# Fitting a nanobody to a YkgJ family cysteine cluster protein

How do you cover a surface that is both oily and charged? This site on a YkgJ family cysteine cluster protein from Verrucomicrobiota mixes leucines and aromatic rings with glutamates, lysines and arginines. Burying the nonpolar groups pays, but polar groups that lose their water need new partners.

The target sequence: MVVECANPNGNYSNCKEFGPAGVGGKEIVGSGGLSDSMSGDGSRAEDLCLACGLCCNGVIFADVRLQPGDDAARLRALGLRVFASRAATGAPGFKQPCAALAGCSCRVYAERPGYCREFECLLLQRVKAGRLERRAALAIIGVARERVERVRRLLRELGDGDETLALSARFRRTAARLEKVGLDEVKADLFGELTLAVHDLNLAVKEAFYP

The starting nanobody: QVQLQESGGGLVQPGGSLRLSCAASGFLIGLYWHYWVRQAPEKGLEWVSTIIGSGGKKYYKDSVKGRFTVSRDNAKNTLYLQMNSLKPEDAAQYYCAKGLTFLRFNSGERYYIDYRGQGTQVTVSS

In silico complex, binder last:
Amino acid sequence: MVVECANPNGNYSNCKEFGPAGVGGKEIVGSGGLSDSMSGDGSRAEDLCLACGLCCNGVIFADVRLQPGDDAARLRALGLRVFASRAATGAPGFKQPCAALAGCSCRVYAERPGYCREFECLLLQRVKAGRLERRAALAIIGVARERVERVRRLLRELGDGDETLALSARFRRTAARLEKVGLDEVKADLFGELTLAVHDLNLAVKEAFYP
Amino acid sequence: QVQLQESGGGLVQPGGSLRLSCAASGFLIGLYWHYWVRQAPEKGLEWVSTIIGSGGKKYYKDSVKGRFTVSRDNAKNTLYLQMNSLKPEDAAQYYCAKGLTFLRFNSGERYYIDYRGQGTQVTVSS
């Protein structure tokens, strides 16, 4: 049985369903602009992204900017939510969560935009350099993903159900609403927990993923 | 550089009061949300209070409501946490934190929701 992670669900538990059910049924998409560096166990460092997804699911990026040579019309035809240049944002880009994300895999990997081909988070860089074991990297990814899910749950409990938006946009909308209308006692505690959950998530991302 | 420096901790008896300060530099506190969090030995961070937006709405953890008051003085670029009726359960290292911005690689914005400063110790004992 092959289980695919649906992008609308955005849930990392779906990615965990790939393991045994995906044997022989799904090819790991981790080539292209990625380095071919091998770890001591023969596995490719880039395969970590198949367990992670944070660069594509609206957590680390709110949007990704198009680079010279990117074909906006083609990317839009592939389903990406491409937007035009704006004075405040500059270059055109596409919104996250990325519409091409399926579980932790990119459905359009061979036609990825230039930034996606070149980007390497700090975690991946450290594994490639031999300064971090794959097993330790997976544990770090697991912690970060758990913190993302806690933030998502708290946002839903506070009334933000639009999971088509990047996590930062969801938080900003929630914060703006609370600034305007205030909170009762129960929702104040939930917002406090959300604040700490966002803080914890940002610490994990800063330490492990951001150069 | 963005910096936050906490002060005003110390030793008090149960029922006593302390006023914590958080001096900010490198940014204007009135433009951001701020949080007080605390950490007791061998425990995780615990949220205490938040002051949000330019309107300054304030929110508190249930266990400190009525006892703690967060405020800010934009002219001194300083946050305060007035703590009254202190209990042994309030003993912790206290940190202020700047308003939350998710790390993003687009548009060149690289806001780290660091940082709390070194913190200031509050000890409540007879």
């Amino acid at each position: 049985m092959v289980v695919e992670c649906a992008n609308p669900n955005g849930n990392y538990s779906n990615c965990k369903e790939f393991g045994p059910a995906g044997v022989g049924g799904k090819e790991i998409v981790g080539s292209g602009g990625l380095s071919d560096s091998m770890s001591g166990d023969g596995s490719r460092a880039e395969d970590l992204c198949l367990a992670c997804g944070l660069c594509c699911n609206g957590v680390i990026f709110a949007d990704v900017r198009l680079q010279p040579g990117d074909d906006a019309a083609r990317l839009r035809a592939l389903g990406l939510r491409v937007f035009a240049s704006r004075a405040a944002t500059g270059a055109p880009g596409f919104k996250q969560p990325c519409a091409a994300l399926a579980g932790c895999s990119c459905r359009v990997y061979a036609e990825r935009p230039g930034y996606c081909r070149e980007f390497e988070c700090l975690l991946l860089q450290r594994v490639k350099a031999g300064r971090l074991e794959r097993r330790a990297a997976l544990a770090i990814i697991g912690v970060a993903r758990e913190r993302v899910e806690r933030v998502r749950r708290l946002l839903r409990e506070l009334g933000d159900g639009d999971e088509t938006l990047a996590l930062s946009a969801r938080f900003r909308r929630t914060a703006a609403r609370l600034e305007k209308v205030g909170l009762d006692e129960v929702k104040a505690d939930l917002f406090g927990e959300l604040t700490l959950a966002v803080h914890d998530l940002n610490l994990a991302v800063k330490e492990a993923f951001y150069p | 550089q963005v910096q936050l420096q906490e002060s005003g901790g110390g030793l008090v008896q149960p029922g006593g009061s302390l006023r914590l300060s958080c001096a900010a530099s490198g940014f204007l506190i009135g433009l951001y949300w701020h949080y007080w969090v605390r950490q007791a030995p061998e425990k995780g961070l615990e949220w205490v209070s938040t002051i949000i937006g330019s309107g300054g709405k304030k929110y508190y953890k249930d266990s400190v409501k009525g006892r703690f008051t967060v405020s800010r003085d934009n002219a001194k670029n300083t946050l305060y946490l007035q703590m009254n009726s202190l209990k042994p359960e309030d003993a912790a290292q206290y940190y202020c934190a700047k308003g939350l911005t998710f790390l993003r690689f687009n548009s060149g914005e690289r806001y780290y929701i660091d940082y709390r400063g070194q913190g200031t110790q509050v000890t409540v004992s007879s």

All structures and outcomes here are model predictions, not experimental results. Numbering runs sequentially along each chain, without an antibody scheme. Each variant changes binder residues in the baseline, the best design so far, and is compared with it.

## The binder's CDR2 and CDR3 loops

The first variant is K57->I + N106->F + D114->I + Y115->E. Binder K57 rests on target E179, N106 grazes target D63 and R65, and D114 and Y115 hold target K206 by a salt bridge and a hydrogen bond. The combination is predicted to weaken binding, and no reliable pose emerges. Replacing both partners of the lysine is one possible cause.

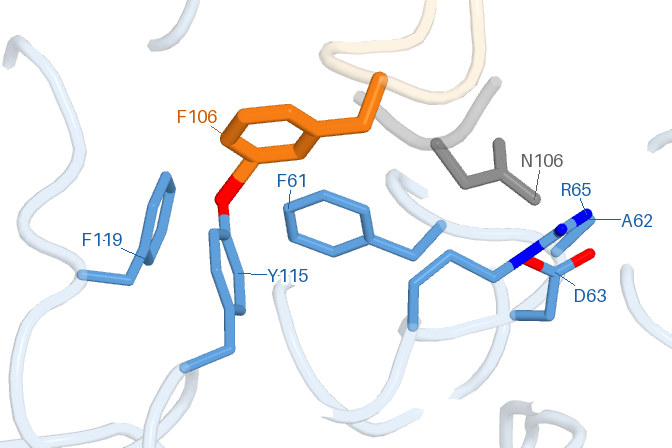
N106->F near target D63 and R65, with the old side chain gray, the new one orange and target residues blue. Each close-up shows one of several predicted models, with close polar atoms joined by dashes; the text counts only contacts that most of the models share.

In S54->K + R104->W + R110->F, the original residues all meet the target: the backbones of S54 and R104 hydrogen-bond to target E179 and Y210, respectively, and R110 lies against that tyrosine. Predicted binding is reduced. The pose is uncertain, so crowding by two new rings is only a guess.

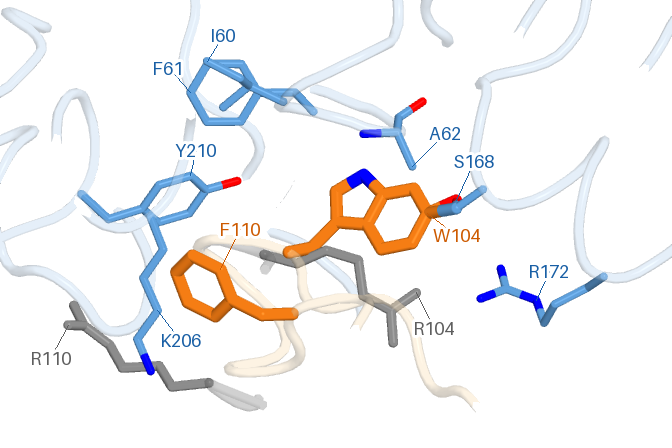
R104->W and R110->F with target I60, F61 and Y210.

Next comes K57->L + Y59->R + F102->Y + S107->R. Binder K57 and Y59 touch target L178, E179 and L183, F102 sits among target L167, S168, F171 and V198, and S107 brushes target R65. The set is predicted to be deleterious and gives no dependable pose. Arginine may suit the nonpolar neighbours of position 59 poorly.

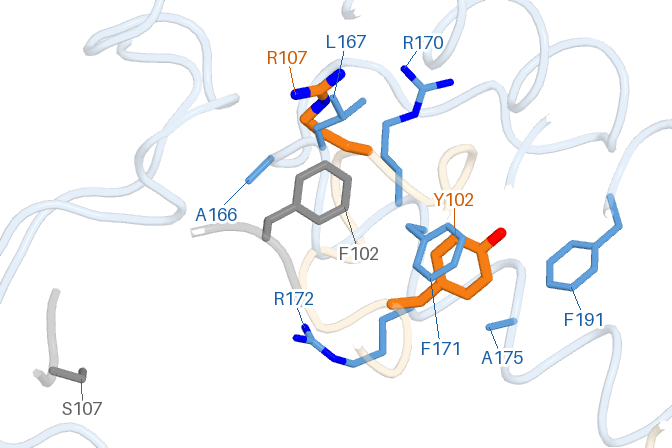
F102->Y and S107->R, overlaid on the earlier pose, near target L167, F171 and R172.

## The target's helical face

I113->L alters a CDR3 residue that only skims target H199 and N202. This is predicted to be beneficial, and it becomes the baseline. Leucine settles against target H199, probably because branching farther from the backbone fits the ring better. Elsewhere, binder W47 and Y59 gain contact with target A188, and the hydrogen bond from Y59 moves from the backbone of target L178 to that of L183.

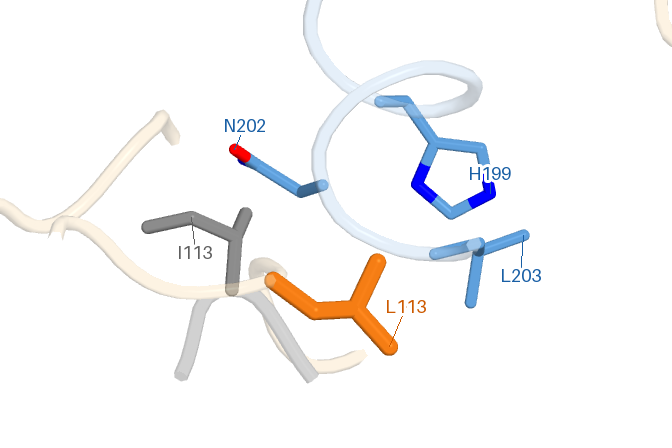
I113->L beside target H199, N202 and L203.

F102->T + S107->G + E109->P + R110->Q also lies within CDR3. Binder F102 touches target S168 and F171, R110 grazes target Y210 and P211, and the other two lack steady contacts. Predicted binding is sharply reduced, with no reliable pose. Losing the ring may matter, as may the effects of glycine and proline on loop shape.

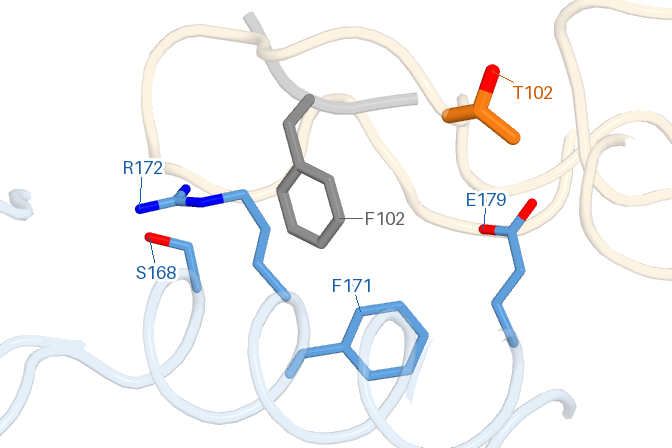
F102->T, overlaid on the earlier pose, near target S168 and F171.

T50->W + S107->E + R110->S replaces two residues without steady contacts, plus the lightly engaged R110. The result is predicted to be neutral, so it is not kept. Binder W50 reaches target A188 and F191, and binder K61 gains salt bridges to target D189 and E193. Hydrogen bonds lost from binder K57 and D62 may offset these gains.

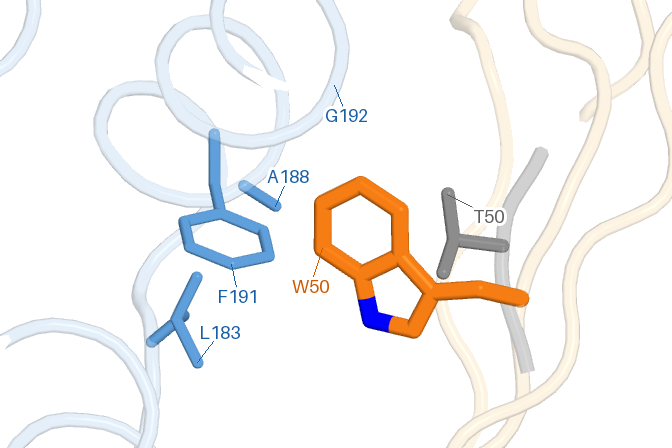
T50->W with target L183, A188, F191 and G192.

In W33->E + R110->Y + L113->Q, the outgoing CDR1 tryptophan lies on target A175 and F191, R110 grazes target Y210 and P211, and L113 covers target H199. The variant is predicted to be severely damaging and cannot be placed with confidence. A likely cause is putting polar groups where two hydrophobic side chains meet the helices.

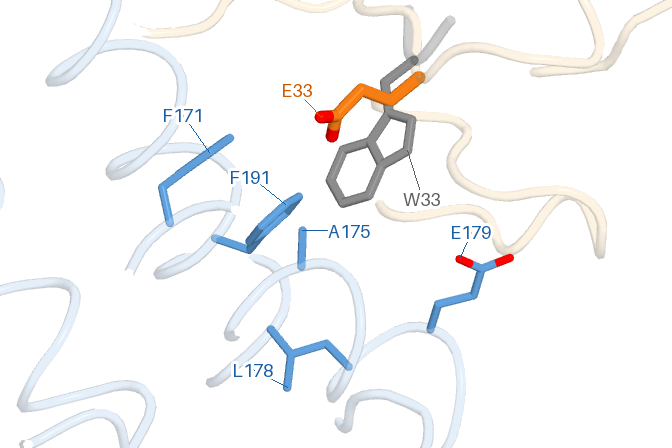
W33->E near target A175, E179 and F191.

## The middle of CDR3

L31->E + F102->Y + R104->N + R110->K revisits binder F102, which touches target S168 and F171. Binder L31 and R104 have no steady partner, and R110 only brushes the target's C terminus. Predicted binding is improved, and all four changes carry forward.

Binder Y102 hydrogen-bonds to the backbone of target V59 and contacts target L167, S168 and L201. Binder N104 bonds to target S168 and Y210, while K110 leans on that tyrosine. Keeping a ring while adding a satisfied hydroxyl plausibly helps, but F102->Y also appears in an earlier losing set and cannot take sole credit.

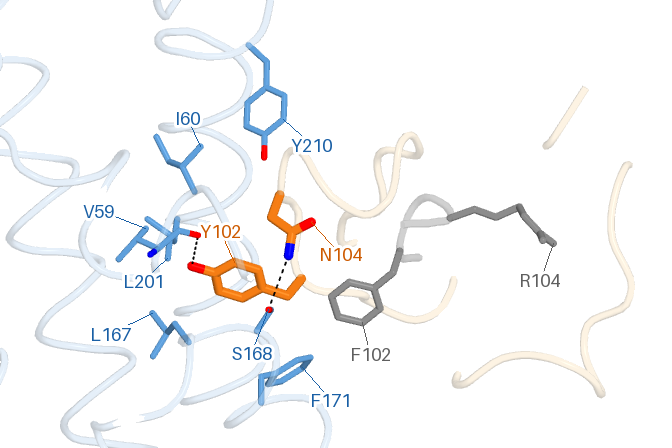
F102->Y and R104->N near target V59, S168 and Y210, with the old binder overlaid on the new pose.

Y102->A + K110->F + L113->N changes the residues lying on target V59, Y210 and H199, respectively. It is predicted to weaken binding greatly. The pose shifts, and although binder F110 finds target L167 and L201, neither A102 nor N113 holds a steady contact. The new ring apparently cannot replace two anchors.

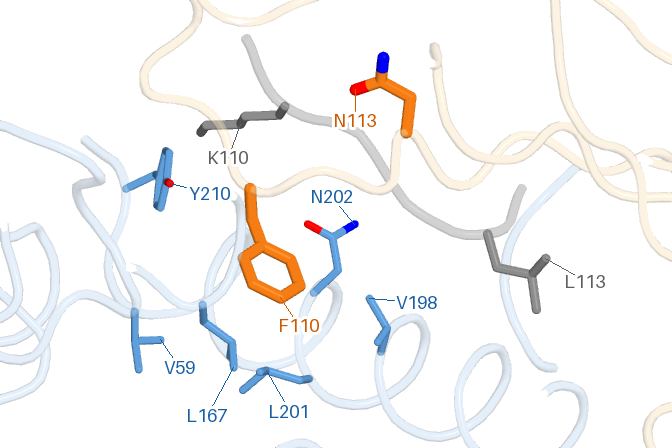
K110->F and L113->N near target L167, L201 and Y210, with the old binder overlaid on the new pose.

F105->P acts alone on a ring nestled among target I60, F61, F119, Y210 and P211, whose backbone also pairs with that of target I60. The change is predicted to be deleterious. Proline retains only contact with target Y210. It has neither an aromatic ring nor a backbone NH, which probably explains the cost in this pose.

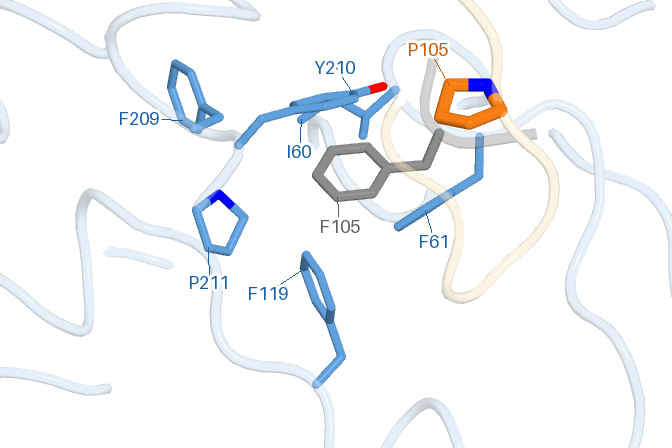
F105->P among target I60, F61, F119 and Y210.

With G53->N + L100->I + Y102->E + L113->P, the old glycine grazes target E179, L100 touches target T195 and V198, and Y102 and L113 hold target V59 and H199. Predicted binding is much reduced. Binder E102 forms a salt bridge with target R172, and I100 moves onto target H199, which P113 leaves. A new charge pair seems poor compensation for the lost packing and hydrogen bonds.

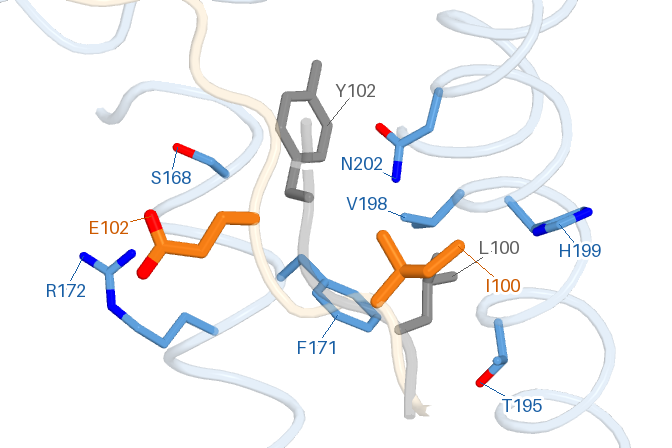
Y102->E and L100->I with target R172, T195 and H199.

I52->N + Y102->R + F105->P replaces an isoleucine resting on target L178 and E179, along with the rings beside target V59 and F61. This is predicted to be highly damaging, and no trustworthy pose results. Removing so much nonpolar surface at once is the likely problem.

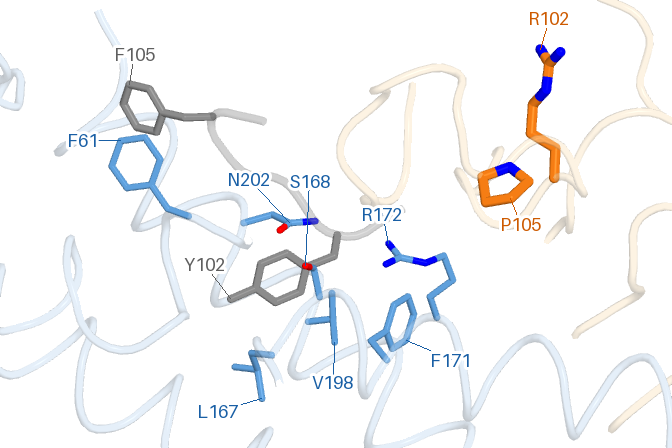
F105->P and Y102->R, overlaid on the earlier pose, near target F61, L167 and F171.

F105->Y adds a hydroxyl to the ring lying among target F61, F119 and Y210. Predicted binding is essentially unchanged, and the baseline keeps phenylalanine. Tyrosine preserves those contacts and the backbone bond to target I60, suggesting that either ring serves here.

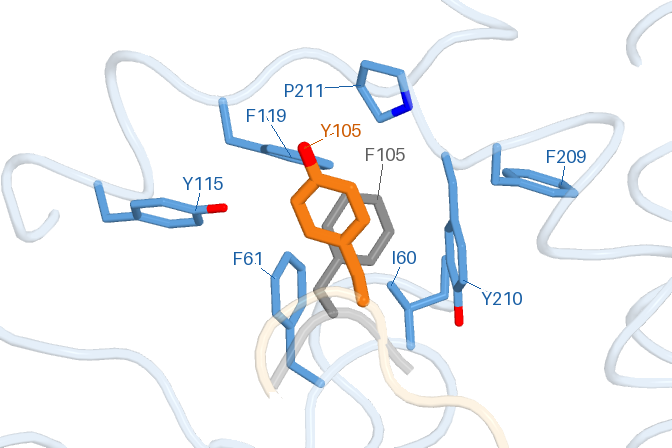
F105->Y among target I60, F61, F119 and Y210.

## CDR2 and the flanks of CDR3

In I52->L + K57->Y + G99->L, the isoleucine touches target L178 and E179, and the lysine meets target G182 and the backbone of E179. The glycine has no steady contact. The trio is predicted to be advantageous and becomes the baseline.

The pose shifts. Binder L52 and Y57 lie on target E179 and G182, while L99 reaches target P8 and F171. Binder Y32 and W33 gain target A6 and P8, and the backbone of binder T101 pairs with target C5. The leucine at 99 may help recruit the target's N-terminal segment, though no variant isolates it.

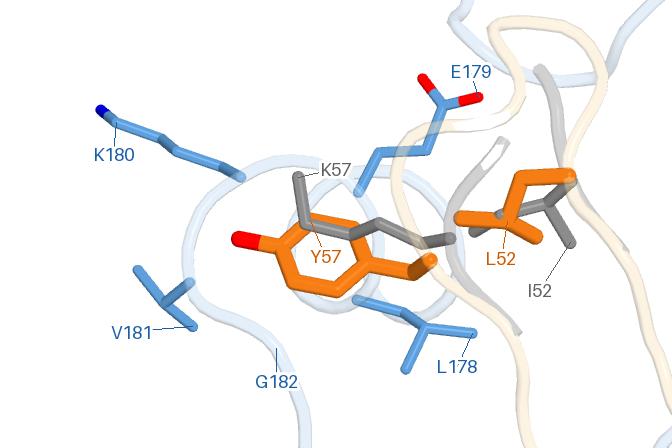
K57->Y and I52->L near target L178, E179 and G182, with the old binder overlaid on the new pose.

S54->K + T101->S + F105->P starts from this arrangement, where binder S54 has no steady partner, T101 pairs with target C5, and F105 now rests on target M1. It is predicted to be strongly deleterious. The pose moves again: binder S101 and P105 lack steady contacts, K54 merely grazes target E179, and CDR1 releases target A6 and P8. Threonine's branching may help hold the extended backbone needed for strand pairing.

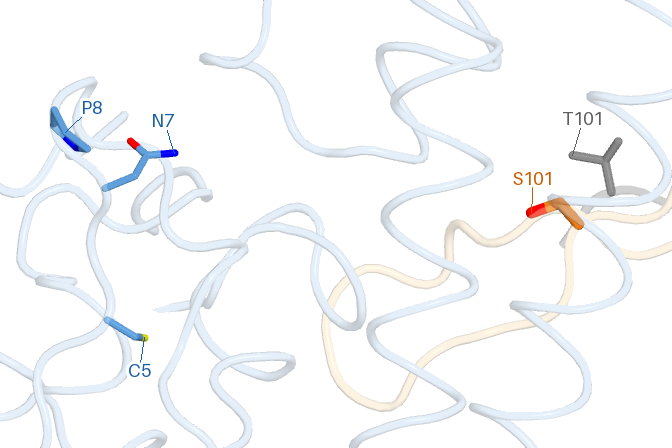
T101->S beside target C5, N7 and P8.

F27->Y + Y111->F + Y112->R changes three aromatics. Binder F27 has no steady contact, Y111 lies against target P8, S168 and F171, and Y112 against target V23, N202 and L203. Predicted binding is greatly reduced, leaving no reliable pose. Arginine may fit the partly nonpolar patch badly, although the hydroxyl lost at 111 could also matter.

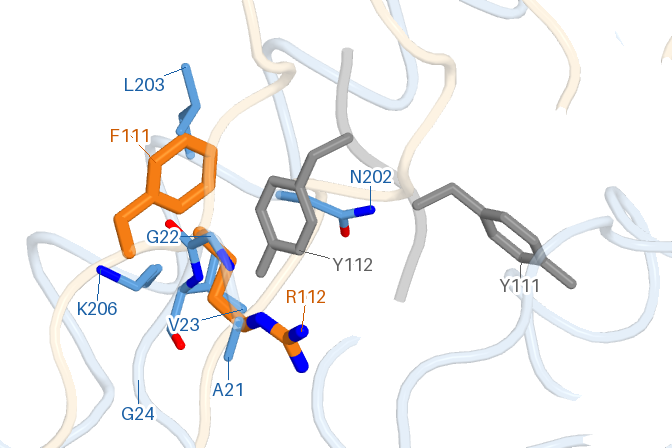
Y111->F and Y112->R, overlaid on the earlier pose, near target V23, N202 and L203.

G53->A + G55->S + F105->P replaces two CDR2 glycines without steady contacts and the ring on target M1. Together they are predicted to strengthen binding, and all are kept. The backbones of binder A53, S54 and S55 now hydrogen-bond to target E179, as does the new serine's hydroxyl, plausibly giving the glutamate a well-shaped cradle. Binder P105 only skims target M1 and R65. Proline is probably affordable now because position 105 has already left the target's aromatic cluster.

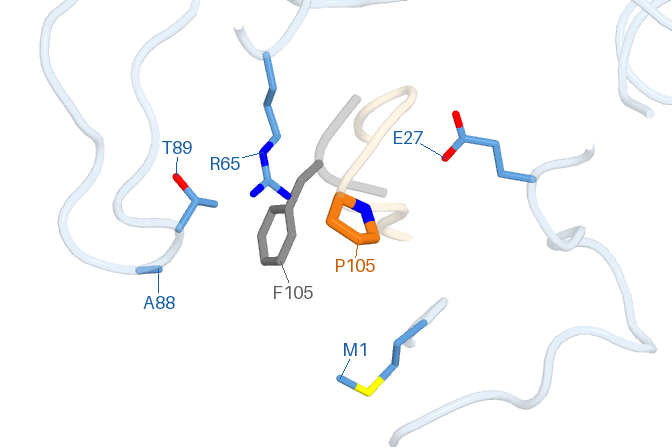
F105->P near target M1, E27 and R65.

In Y57->H + T101->Y + P105->V, the old tyrosine covers target V181 and G182, the threonine pairs with target C5, and the proline grazes target M1 and R65. The variant is predicted to be deleterious. Binder Y101 keeps the pairing and adds contact with target P8 and Y12, but H57 hardly reaches the target and A53 loses its bond to target E179. A looser CDR2 may outweigh the added packing.

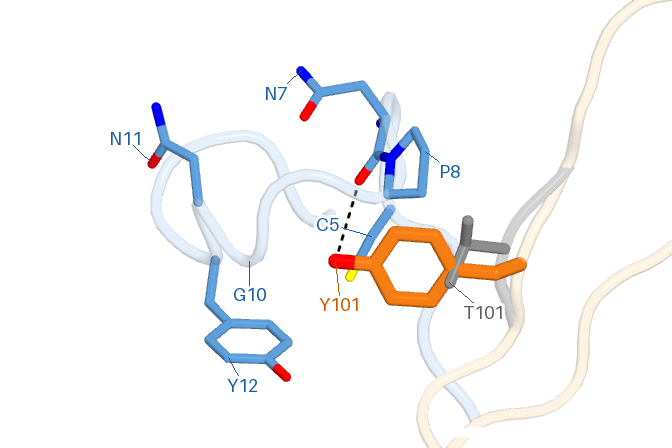
T101->Y with target C5, P8 and Y12.

## The whole interface

The best design carries L31->E + I52->L + G53->A + G55->S + K57->Y + G99->L + F102->Y + R104->N + F105->P + R110->K + I113->L. Its predicted binding is greatly improved over the start, and its interface is modelled with confidence.

Its sequence: QVQLQESGGGLVQPGGSLRLSCAASGFLIGEYWHYWVRQAPEKGLEWVSTILASSGYKYYKDSVKGRFTVSRDNAKNTLYLQMNSLKPEDAAQYYCAKLLTYLNPNSGEKYYLDYRGQGTQVTVSS

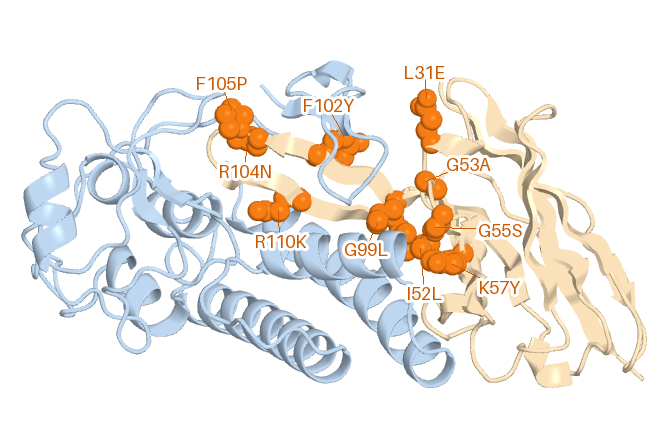
The final complex, with the target pale blue, the binder pale orange and side chains that differ from the start as orange spheres.

The predictions favor hydrophobic side chains against the helices: binder W33 on target A175 and F191, W47 on target A188 and L196, and leucine at 113 on target H199, the only gain traced to a single change. In CDR2, they favor small residues at 53 to 55 that offer hydrogen bonds to target E179, flanked by leucine at 52 and tyrosines at 57 and 59.

In CDR3, the favored pose puts binder L99 and Y111 on target P8 and F171, sets tyrosines 102 and 112 against target V23, and pairs the backbones of binder T101 and L103 with target C5 and V3. Binder K98 and E109 answer the charges of target E4 and R172.

The predictions disfavor combinations that strip the ring from binder position 33, 102 or 112, or put a polar residue or proline at 113. At 105, they favor an aromatic ring while it sits among target F61, F119 and Y210, and allow proline once the pose has moved it away.